This study concerns a nanobody (VHH) and its target, a DUF4251 domain-containing protein from Flavobacteriaceae.

Target sequence: MKTLLFLLPLLFISCGTAHDTSIAAHTNEVRQWANDKQFTIESQWATPQTGNRINLIGNANHLTFKNDTVSAYLPFFGERHSGNVFDGGAIEFEGVPKDLQTKYNQKKNAAIITFDISEKGEHYQVSVTLYGNKNSHISVNSSQRDFMGYDGRVSALSETEN

Starting nanobody, with both chains numbered sequentially from the first residue shown: QVQLQESGGGLVQAGGSLRLSCAASGTTDSILFSGWYRQAPGKEREFVATINLFGSTNYADSVKGRFTISRDNAKNTVYLQMNSLKPEDTAVYYCAVTVLDGFAEQYWGQGTQVTVSS

Predicted starting complex, target first:
Amino acid sequence: MKTLLFLLPLLFISCGTAHDTSIAAHTNEVRQWANDKQFTIESQWATPQTGNRINLIGNANHLTFKNDTVSAYLPFFGERHSGNVFDGGAIEFEGVPKDLQTKYNQKKNAAIITFDISEKGEHYQVSVTLYGNKNSHISVNSSQRDFMGYDGRVSALSETEN
Amino acid sequence: QVQLQESGGGLVQAGGSLRLSCAASGTTDSILFSGWYRQAPGKEREFVATINLFGSTNYADSVKGRFTISRDNAKNTVYLQMNSLKPEDTAVYYCAVTVLDGFAEQYWGQGTQVTVSS
């Protein structure tokens, strides 16, 4: 508030709230996390390729970008194309993402991040969408499994400093 | 609410070429991935190729160097150029797209037959 009060005397030509620091900070917050690749997602819902959406409350899950590395633990509820019934093998990966790209979609107020990553001989093609209201979506295509979608919330990394 | 129409399948001799097309209609602004899959009789469905919204591509090892996926955004159409075809490429080819509009859904075409004779 002192900083905002200090700026008010200097806004002689401003449209009052055109770049209100608090509004700009909220709008920029998710964009900054997406650009910095420093955030974590916890999902509430999994959507398998077929069947009903599944509530993930009480099930540990994440997708996290930190220090040029992406890691994920995402419960899987679909089928593998090998014909085996999938019964609890999660989608897990950790490593340096390949073909990492980020685009901001102004109409949807969302950052869209895509990357590829391989783990244990399986190739994943991932899309992460971070909305300005901090809702999130993760889409996972796999060379070996049904498509999976995950919907939840993005937050800053709460890591302690150095 | 996406419909997919595949075309371009048929009978071709080994060493020949085919180009498959997958035209998407409906709400196509939110496509994240487009891809081709195939299934031969008595076998599991097999990944062939994908292209994401940024144009990044991936291929199954069995088709690398012979097949090329591409996209024409103006026509909402994805292509699979198949060169140096082998009898082992004989399958029904399906296109699929992943759409995010509120939540993610995957839509599939009905398939087009590709038959490669020796």
């Amino acid at each position: 508030m002192k900083t905002l009060l200090f700026l008010l005397p200097l806004l002689f030509i401003s449209c009052g709230t055109a770049h209100d620091t608090s509004i700009a900070a909220h709008t920029n917050e998710v964009r900054q996390w997406a650009n910095d690749k420093q955030f974590t997602i916890e999902s509430q819902w999994a959507t398998p390729q077929t069947g009903n959406r599944i509530n993930l409350i009480g099930n540990a899950n994440h997708l996290t970008f930190k220090n040029d590395t992406v890691s994920a633990y995402l419960p899987f509820f679909g089928e593998r194309h090998s014909g085996n019934v999938f019964d609890g093998g999660a989608i897990e990966f950790e490593g340096v993402p390949k073909d990492l790209q980020t685009k901001y979609n102004q109409k949807k107020n969302a950052a869209i991040i895509t990357f590829d990553i391989s783990e244990k001989g399986e190739h994943y093609q991932v899309s992460v969408t971070l909305y300005g209201n901090k809702n999130s979506h993760i889409s996972v295509n796999s060379s070996q499994r049904d498509f999976m979608g995950y919907d939840g919330r993005v937050s800053a990394l709460s890591e302690t400093e150095n | 609410q996406v419909q997919l129409q595949e075309s371009g399948g048929g009978l071709v001799q080994a060493g020949g070429s085919l180009r498959l097309s997958c035209a998407a209609s409906g709400t196509t602004d939110s496509i994240l991935f487009s891809g081709w899959y195939r299934q031969a009789p008595g076998k599991e469905r097999e990944f062939v190729a994908t292209i994401n919204l940024f144009g990044s591509t991936n291929y199954a090892d069995s088709v690398k160097g012979r097949f090329t996926i591409s996209r024409d955004n103006a026509k909402n159409t994805v292509y699979l150029q198949m060169n140096s075809l082998k009898p082992e490429d004989t399958a029904v080819y399906y296109c699929a797209v992943t759409v995010l509009d509120g939540f993610a859904e995957q839509y599939w075409g009905q398939g087009t037959q590709v038959t490669v004779s020796s």

Nothing here was measured: the complexes and the effects of each substitution alike are outputs of a structure prediction model.

## T50G, in CDR2

Carrying T50G, the binder was predicted to attach to the target more firmly than the starting design. T50 had hydrogen-bonded to the target's Q125, and G50 kept only a slight contact there. Elsewhere, the binder's N58 came to rest against Q125 and its T98 gained a hydrogen bond to target N141, while F33 lost its contact with S127. Glycine is the smallest residue, so the likely benefit was room for neighboring side chains to settle, worth more than the lost hydrogen bond. The variant became the reference.

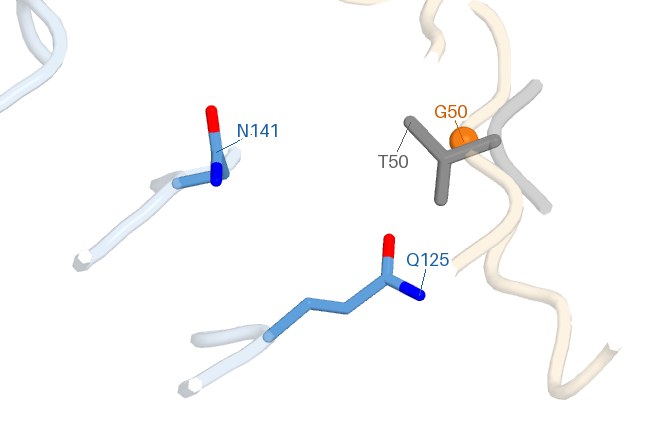
Close-up of T50G, with the old side chain in gray, the new one in orange and the target's Q125 and N141 in blue. Dashes in these pictures mark polar contacts in a single prediction; only those that persist from model to model count as bonds in the text.

## F54I/S56T, in CDR2

For the binder carrying F54I/S56T, the association with the target was predicted to be strongly disfavored relative to the reference. The reference's F54 lay against target residues Q101, K103, I112 and T114, and its S56 hydrogen-bonded to D99. The model gave no reliable placement for either new side chain, so the replacement contacts cannot be read. Isoleucine is smaller than phenylalanine and lacks its aromatic ring, which may have weakened the hold on this patch, but the two substitutions were not separated. The T50G design remained the reference.

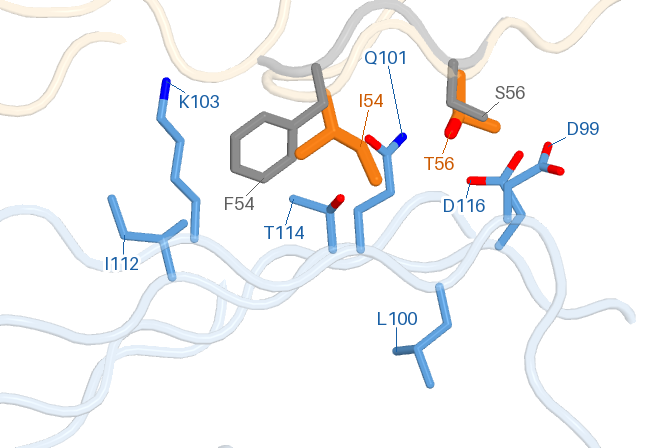
Close-up of F54I/S56T laid onto the earlier design's pose, with target residues D99, L100, Q101, K103, I112, T114 and D116.

## L53V, in CDR2

The L53V mutant was predicted to bind the target far less avidly than the reference. L53 packed against the target's I112, one hydrophobic side chain against another. Valine is also hydrophobic but shorter, so a plausible reading is that it filled this contact poorly. That remains an inference, because the model did not place V53 with confidence. The reference was unchanged.

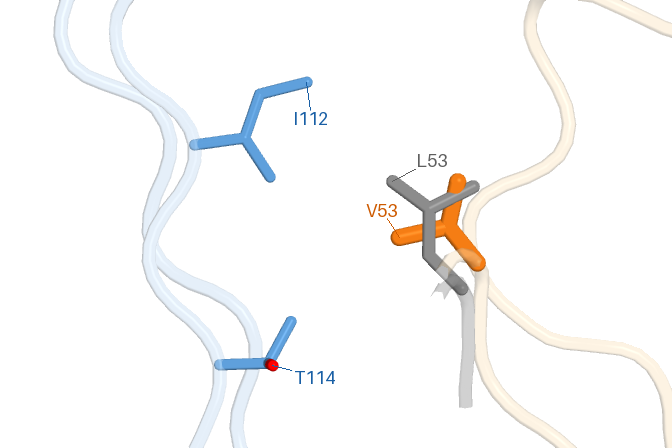
Close-up of L53V, with target residues I112 and T114.

## S30D, in CDR1

Predicted effect on affinity, S30D: beneficial. In the reference, S30 made only a marginal contact with the target's K108. D30 formed a salt bridge with K103 and a hydrogen bond to N105, and also packed on I112. Its neighbor D29 gained a salt bridge with K108, and the binder's L32 gained contact with S127. There were costs: T98 lost its hydrogen bond to N141, L100 its contact with H137, and A104 its contact with F147. A negative charge suits a surface carrying two lysines, which probably accounts for the gain. This variant became the new reference.

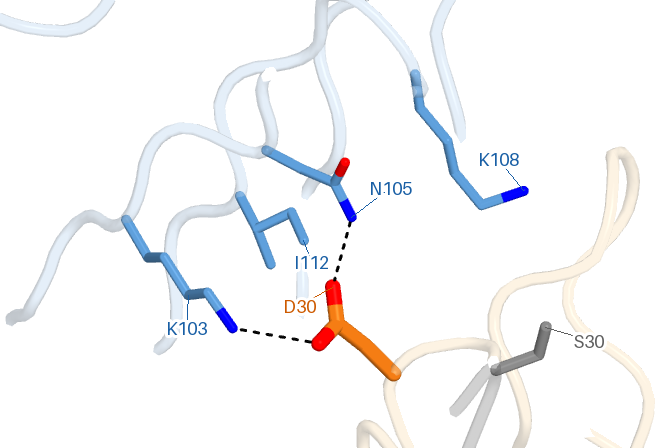
Close-up of S30D, with target residues K103, N105, K108 and I112.

## F54Y/T98W, in CDR2 and CDR3

Carrying F54Y/T98W, the binder was predicted to attach to the target much less firmly than the reference, and in a different pose. F54 had covered Q101, T102, K103 and T114 of the target. Y54 instead hydrogen-bonded to the backbone of Q125 and packed on N141, S142 and S143. W98 still packed on F147, as T98 had. Tyrosine adds a polar hydroxyl to the ring, which may suit the original patch less well, but the bulkier tryptophan could equally have displaced the binder. The pair leaves the cause open, and the reference stood.

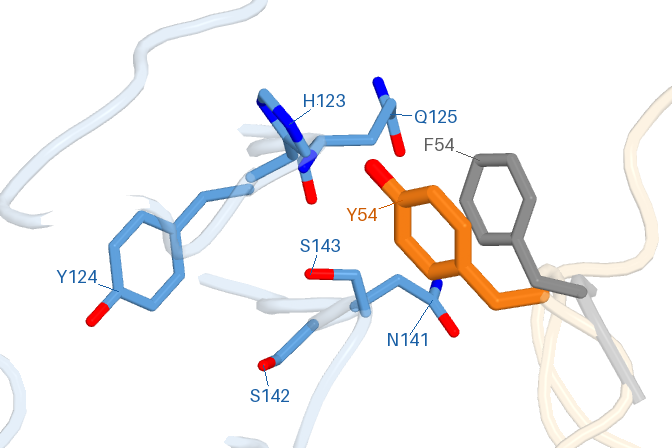
Close-up of F54Y, with the old binder laid onto the new pose and target residues H123, Y124, Q125, N141, S142 and S143.

## D29E/N58D, in CDR1 and CDR2

For the binder carrying D29E/N58D, the association with the target was predicted to be on par with the reference. E29 preserved the salt bridge with the target's K108 but not the packing D29 had made there. D58 kept N58's contact with H123, adding a hydrogen bond to it and contact with Q125. The binder's L100 exchanged I112 for H137. Glutamate carries the same charge as aspartate, which fits the lack of change at position 29. With no gain predicted, the reference was retained.

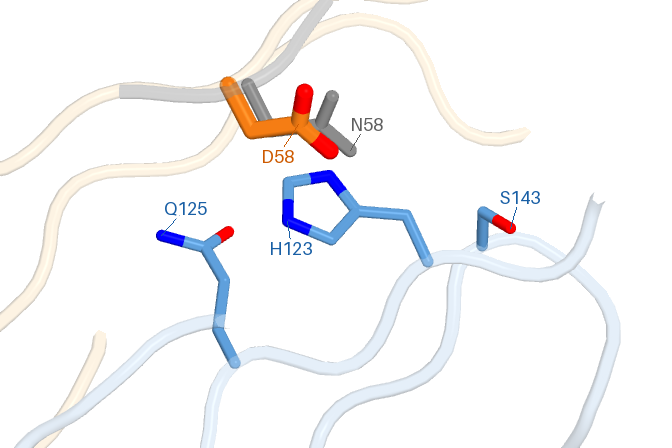
Close-up of N58D, with target residues H123, Q125 and S143.

## L32A/L53F, in CDR1 and CDR2

The L32A/L53F mutant was predicted to bind the target far less avidly than the reference, again in a different pose. L32 had packed on the target's S127 and L53 on I112. After the change, F53 packed on Q125 and N141, and the backbones of both A32 and F53 hydrogen-bonded to N141. Phenylalanine is larger than leucine and may not have fitted beside I112, though the loss of L32's bulk may also have mattered. The reference carried on unchanged.

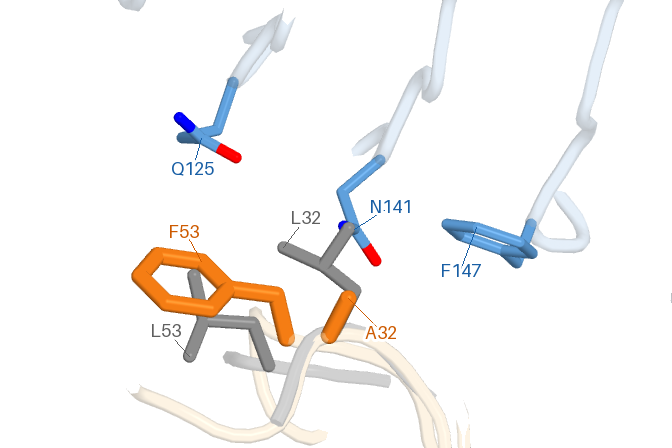
Close-up of L32A/L53F, with the old binder laid onto the new pose and target residues Q125, N141 and F147.

## F103V, in CDR3

Predicted effect on affinity, F103V: strongly detrimental. F103 packed on the target's R53 and D151. V103 lost both and made only a faint contact with Y131. Valine offers much less surface than phenylalanine, and in this background that probably left the end of CDR3 poorly anchored. The reference was kept.

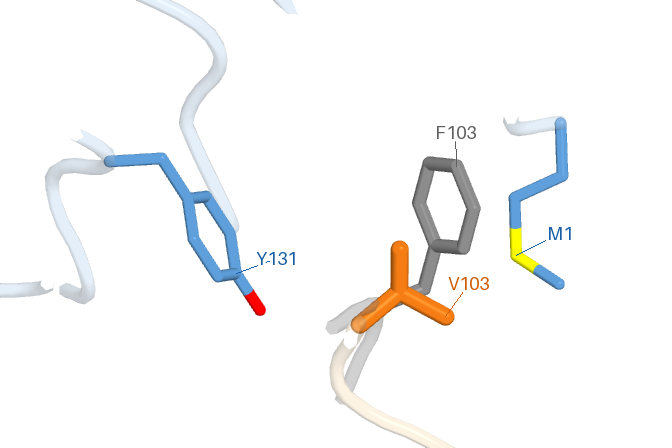
Close-up of F103V, with the old binder laid onto the new pose and target residues M1 and Y131.

## S56M/F103M, in CDR2 and CDR3

Carrying S56M/F103M, the binder was predicted to attach to the target much less firmly than the reference. S56 had hydrogen-bonded to the target's D99 and D116, with a further hydrogen bond from its backbone to Q125, while F103 lay against R53 and D151. Neither methionine was placed reliably. Methionine's side chain is largely nonpolar and a poor substitute for serine beside two aspartates, but how much of the loss came from position 56 and how much from position 103 cannot be told. The reference did not change.

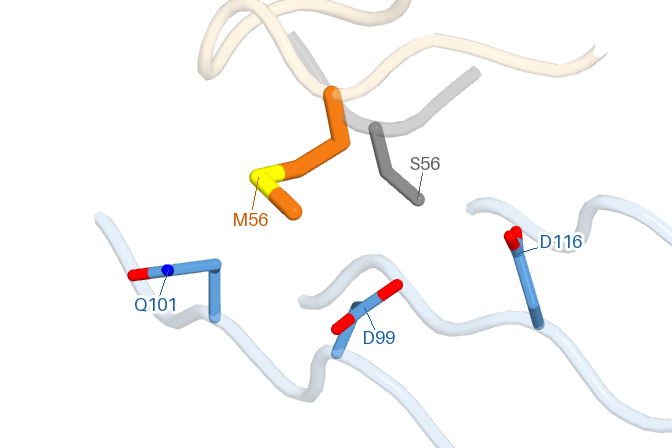
Close-up of S56M, with target residues D99, Q101 and D116.

## F103V/E105Y, in CDR3

For the binder carrying F103V/E105Y, the association with the target was predicted to be favored over the reference. V103 packed on the target's T47 and R53. E105 gave up its salt bridge with R53, and Y105 packed on T47 instead. The binder's L100 regained H137, while D30 lost its salt bridge with K103 and its hydrogen bond to N105. Since F103V alone had been predicted to be strongly harmful, E105Y evidently changed the outcome in its company, perhaps because the large aromatic ring restored surface that valine lacked. Whether E105Y would help beside F103 was not tested. The double variant became the reference.

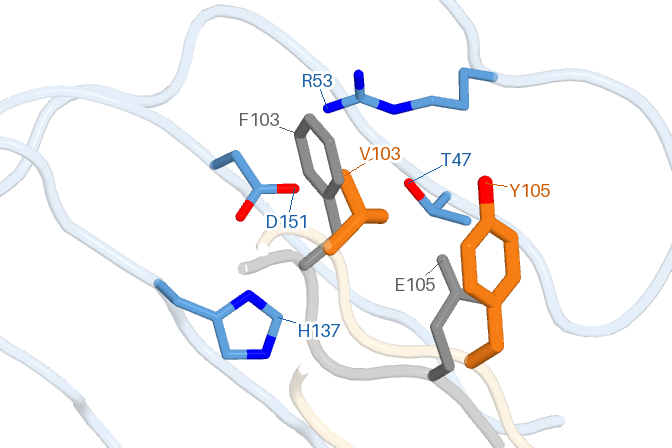
Close-up of F103V/E105Y, with target residues T47, R53, H137 and D151.

## T98W, in CDR3

The T98W mutant was predicted to bind the target less avidly than the reference. W98 kept T98's contact with the target's F147 and added Q49, but the binder shifted. D30 recovered its contacts with K103, N105 and I112, whereas F33 lost Q125, S56 lost its hydrogen bond to D99, and V103 lost T47. Tryptophan is far bulkier than threonine, and its size probably forced the shift. The reference was not replaced.

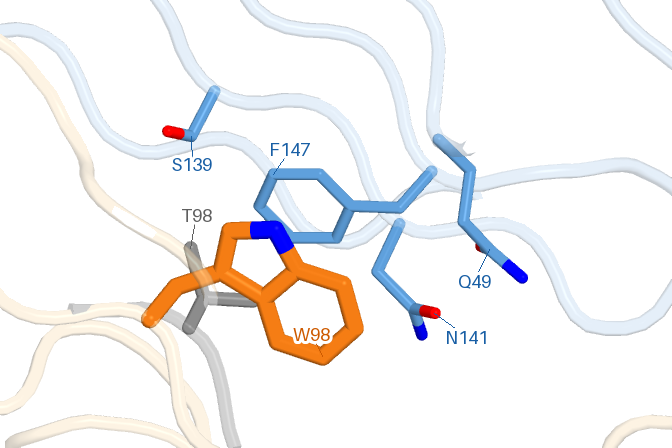
Close-up of T98W, with target residues Q49, S139, N141 and F147.

## S56R/N58F, in CDR2

Predicted effect on affinity, S56R/N58F: strongly detrimental. In place of S56's hydrogen bond to D99, R56 formed salt bridges with the target's D99 and D116, but it also sat near K98, a like charge. F58 packed on D116 and Q125, losing N58's contact with H123. D30 regained K103 and N105, while Y105 lost T47. Repulsion from K98 may have offset some of the new attraction, but the share owed to each substitution is unknown. The reference held.

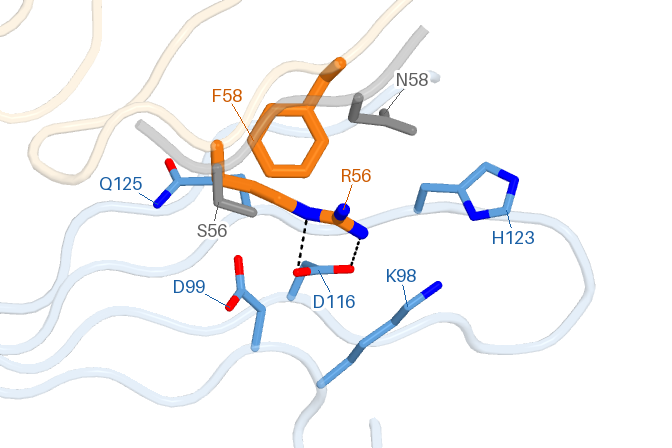
Close-up of S56R/N58F, with target residues K98, D99, D116, H123 and Q125.

## S56K, in CDR2

Carrying S56K, the binder was predicted to attach to the target less firmly than the reference. K56 formed salt bridges with the target's D99 and D116, and the binder's N58 gained hydrogen bonds to D116 and Q125. In exchange, D29 lost its salt bridge with K108, F47 its contact with S143, and N58 its contact with H123. The new charge pairs thus came with losses elsewhere, though the contacts alone do not show why the balance was unfavorable. The reference stayed in place.

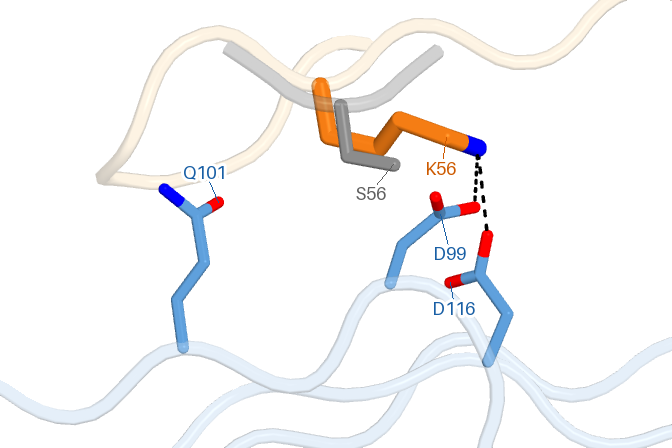
Close-up of S56K, with target residues D99, Q101 and D116.

## G50N, in CDR2

For the binder carrying G50N, the association with the target was predicted to be strongly disfavored relative to the reference. N50 hydrogen-bonded to the target's Q125, F33 gained V126 and S127, and N58 gained a hydrogen bond to D116. Against this, N58 lost H123, Y105 lost T47, and Q106 lost its hydrogen bond to N141. As with T50, a hydrogen bond to Q125 did not make up for a larger side chain, which suggests that space is limited here. The reference was kept.

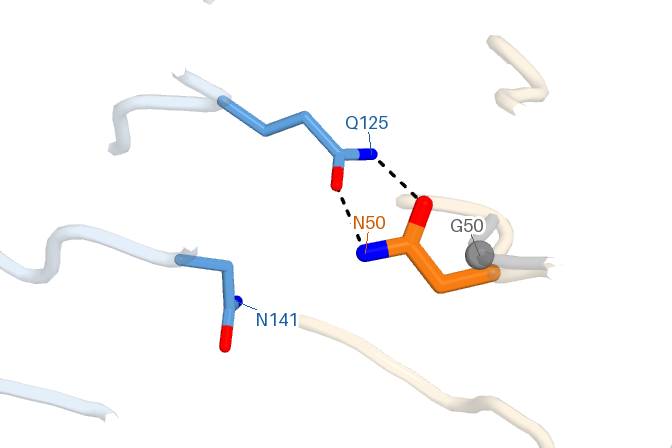
Close-up of G50N, with target residues Q125 and N141.

## F54R, in CDR2

The F54R mutant was predicted to bind the target far less avidly than the reference. F54 packed on the target's Q101, K103, I112 and T114, and R54 could not be placed with confidence. Arginine replaces an aromatic ring with a positive charge, a probable mismatch for a patch that includes a lysine. The reference was unaltered.

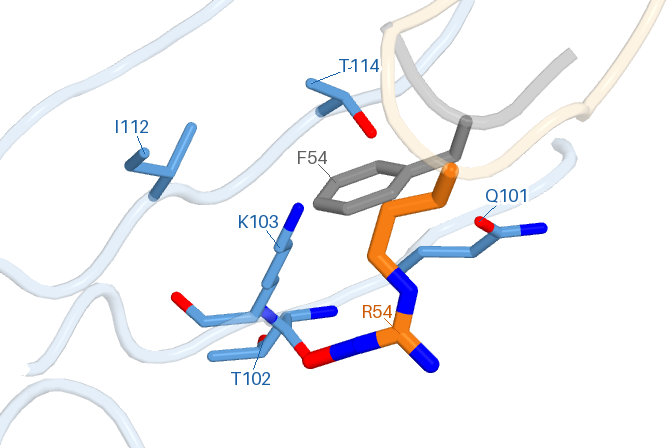
Close-up of F54R, with target residues Q101, T102, K103, I112 and T114.

## F54M/S56K, in CDR2

Predicted effect on affinity, F54M/S56K: detrimental. M54, long and hydrophobic, kept all of F54's target contacts and added T102. K56 again formed salt bridges with D99 and D116, and the changes elsewhere matched those of S56K alone, including the lost salt bridge between D29 and K108. S56K by itself had given a loss of similar degree, so the lysine could account for this one. M54 was never tested alone. The reference remained.

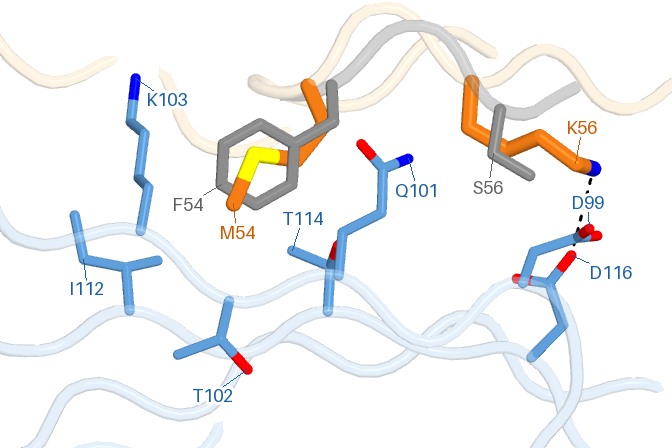
Close-up of F54M/S56K, with target residues D99, Q101, T102, K103, I112, T114 and D116.

## D30S/T98I, in CDR1 and CDR3

Carrying D30S/T98I, the binder was predicted to attach to the target much less firmly than the reference, and in a different pose. D30 had only light contacts with the target's N105, K108 and I112, and S30 kept just a slight one with K108. I98 packed on Q49 as well as F147. Isoleucine is bulkier and less polar than threonine, which may have disturbed the fit, but removing the charge at position 30 may also have contributed. The reference was not displaced.

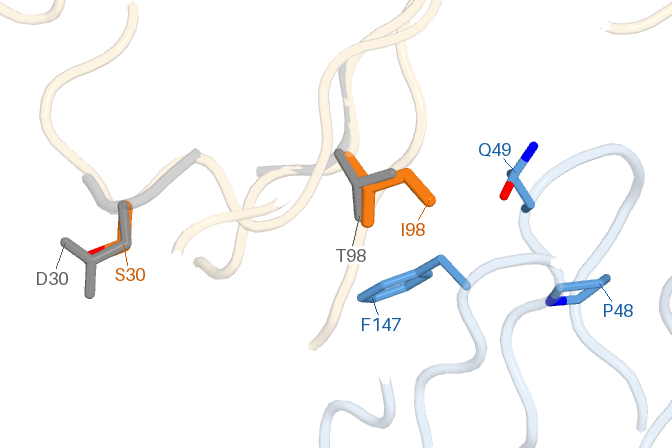
Close-up of D30S/T98I, with the old binder laid onto the new pose and target residues P48, Q49 and F147.

## The final design

The best design overall was the starting nanobody with S30D, T50G, F103V and E105Y. It was predicted to bind far more strongly than the start, through an interface modelled with confidence.

Final nanobody sequence: QVQLQESGGGLVQAGGSLRLSCAASGTTDDILFSGWYRQAPGKEREFVAGINLFGSTNYADSVKGRFTISRDNAKNTVYLQMNSLKPEDTAVYYCAVTVLDGVAYQYWGQGTQVTVSS

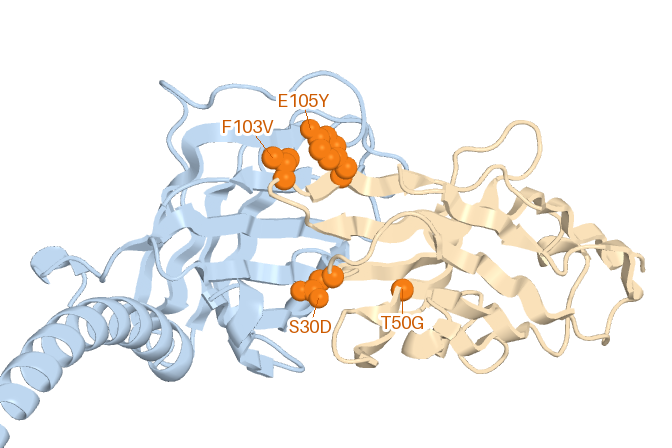
The whole final complex, with the target in pale blue, the binder in pale orange and the side chains that differ from the start as orange spheres.

## What this target wants from a binder

The predictions favor a CDR2 that is small at position 50, hydrophobic at 53 and 54, and small and polar at 56. Glycine outperformed both threonine and asparagine at 50. L53 suited the target's I112, and neither valine nor, in a pair, phenylalanine matched it. F54 covered Q101, K103, I112 and T114; arginine was strongly disfavored there, while isoleucine, tyrosine and methionine appeared only in losing pairs. At 56, serine beside D99 was preferred: lysine lowered predicted affinity despite its salt bridges, and threonine, methionine and arginine fared badly in pairs.

In CDR1, acidic residues suit the lysines K103 and K108. Aspartate improved on serine at 30, and position 29 appeared to tolerate glutamate. In CDR3, threonine at 98 was favored beside F147, and tryptophan there was costly. Positions 103 and 105 should be considered together, since valine at 103 was favorable only with tyrosine at 105.

F33, R45 and F47 also contact the target. R45 pairs with D146 and hydrogen-bonds to H81, but none of the three was varied, so their importance is inferred from contacts alone. The broader caution is that an added hydrogen bond or salt bridge did not ensure stronger predicted binding when it came with extra bulk or lost contacts elsewhere.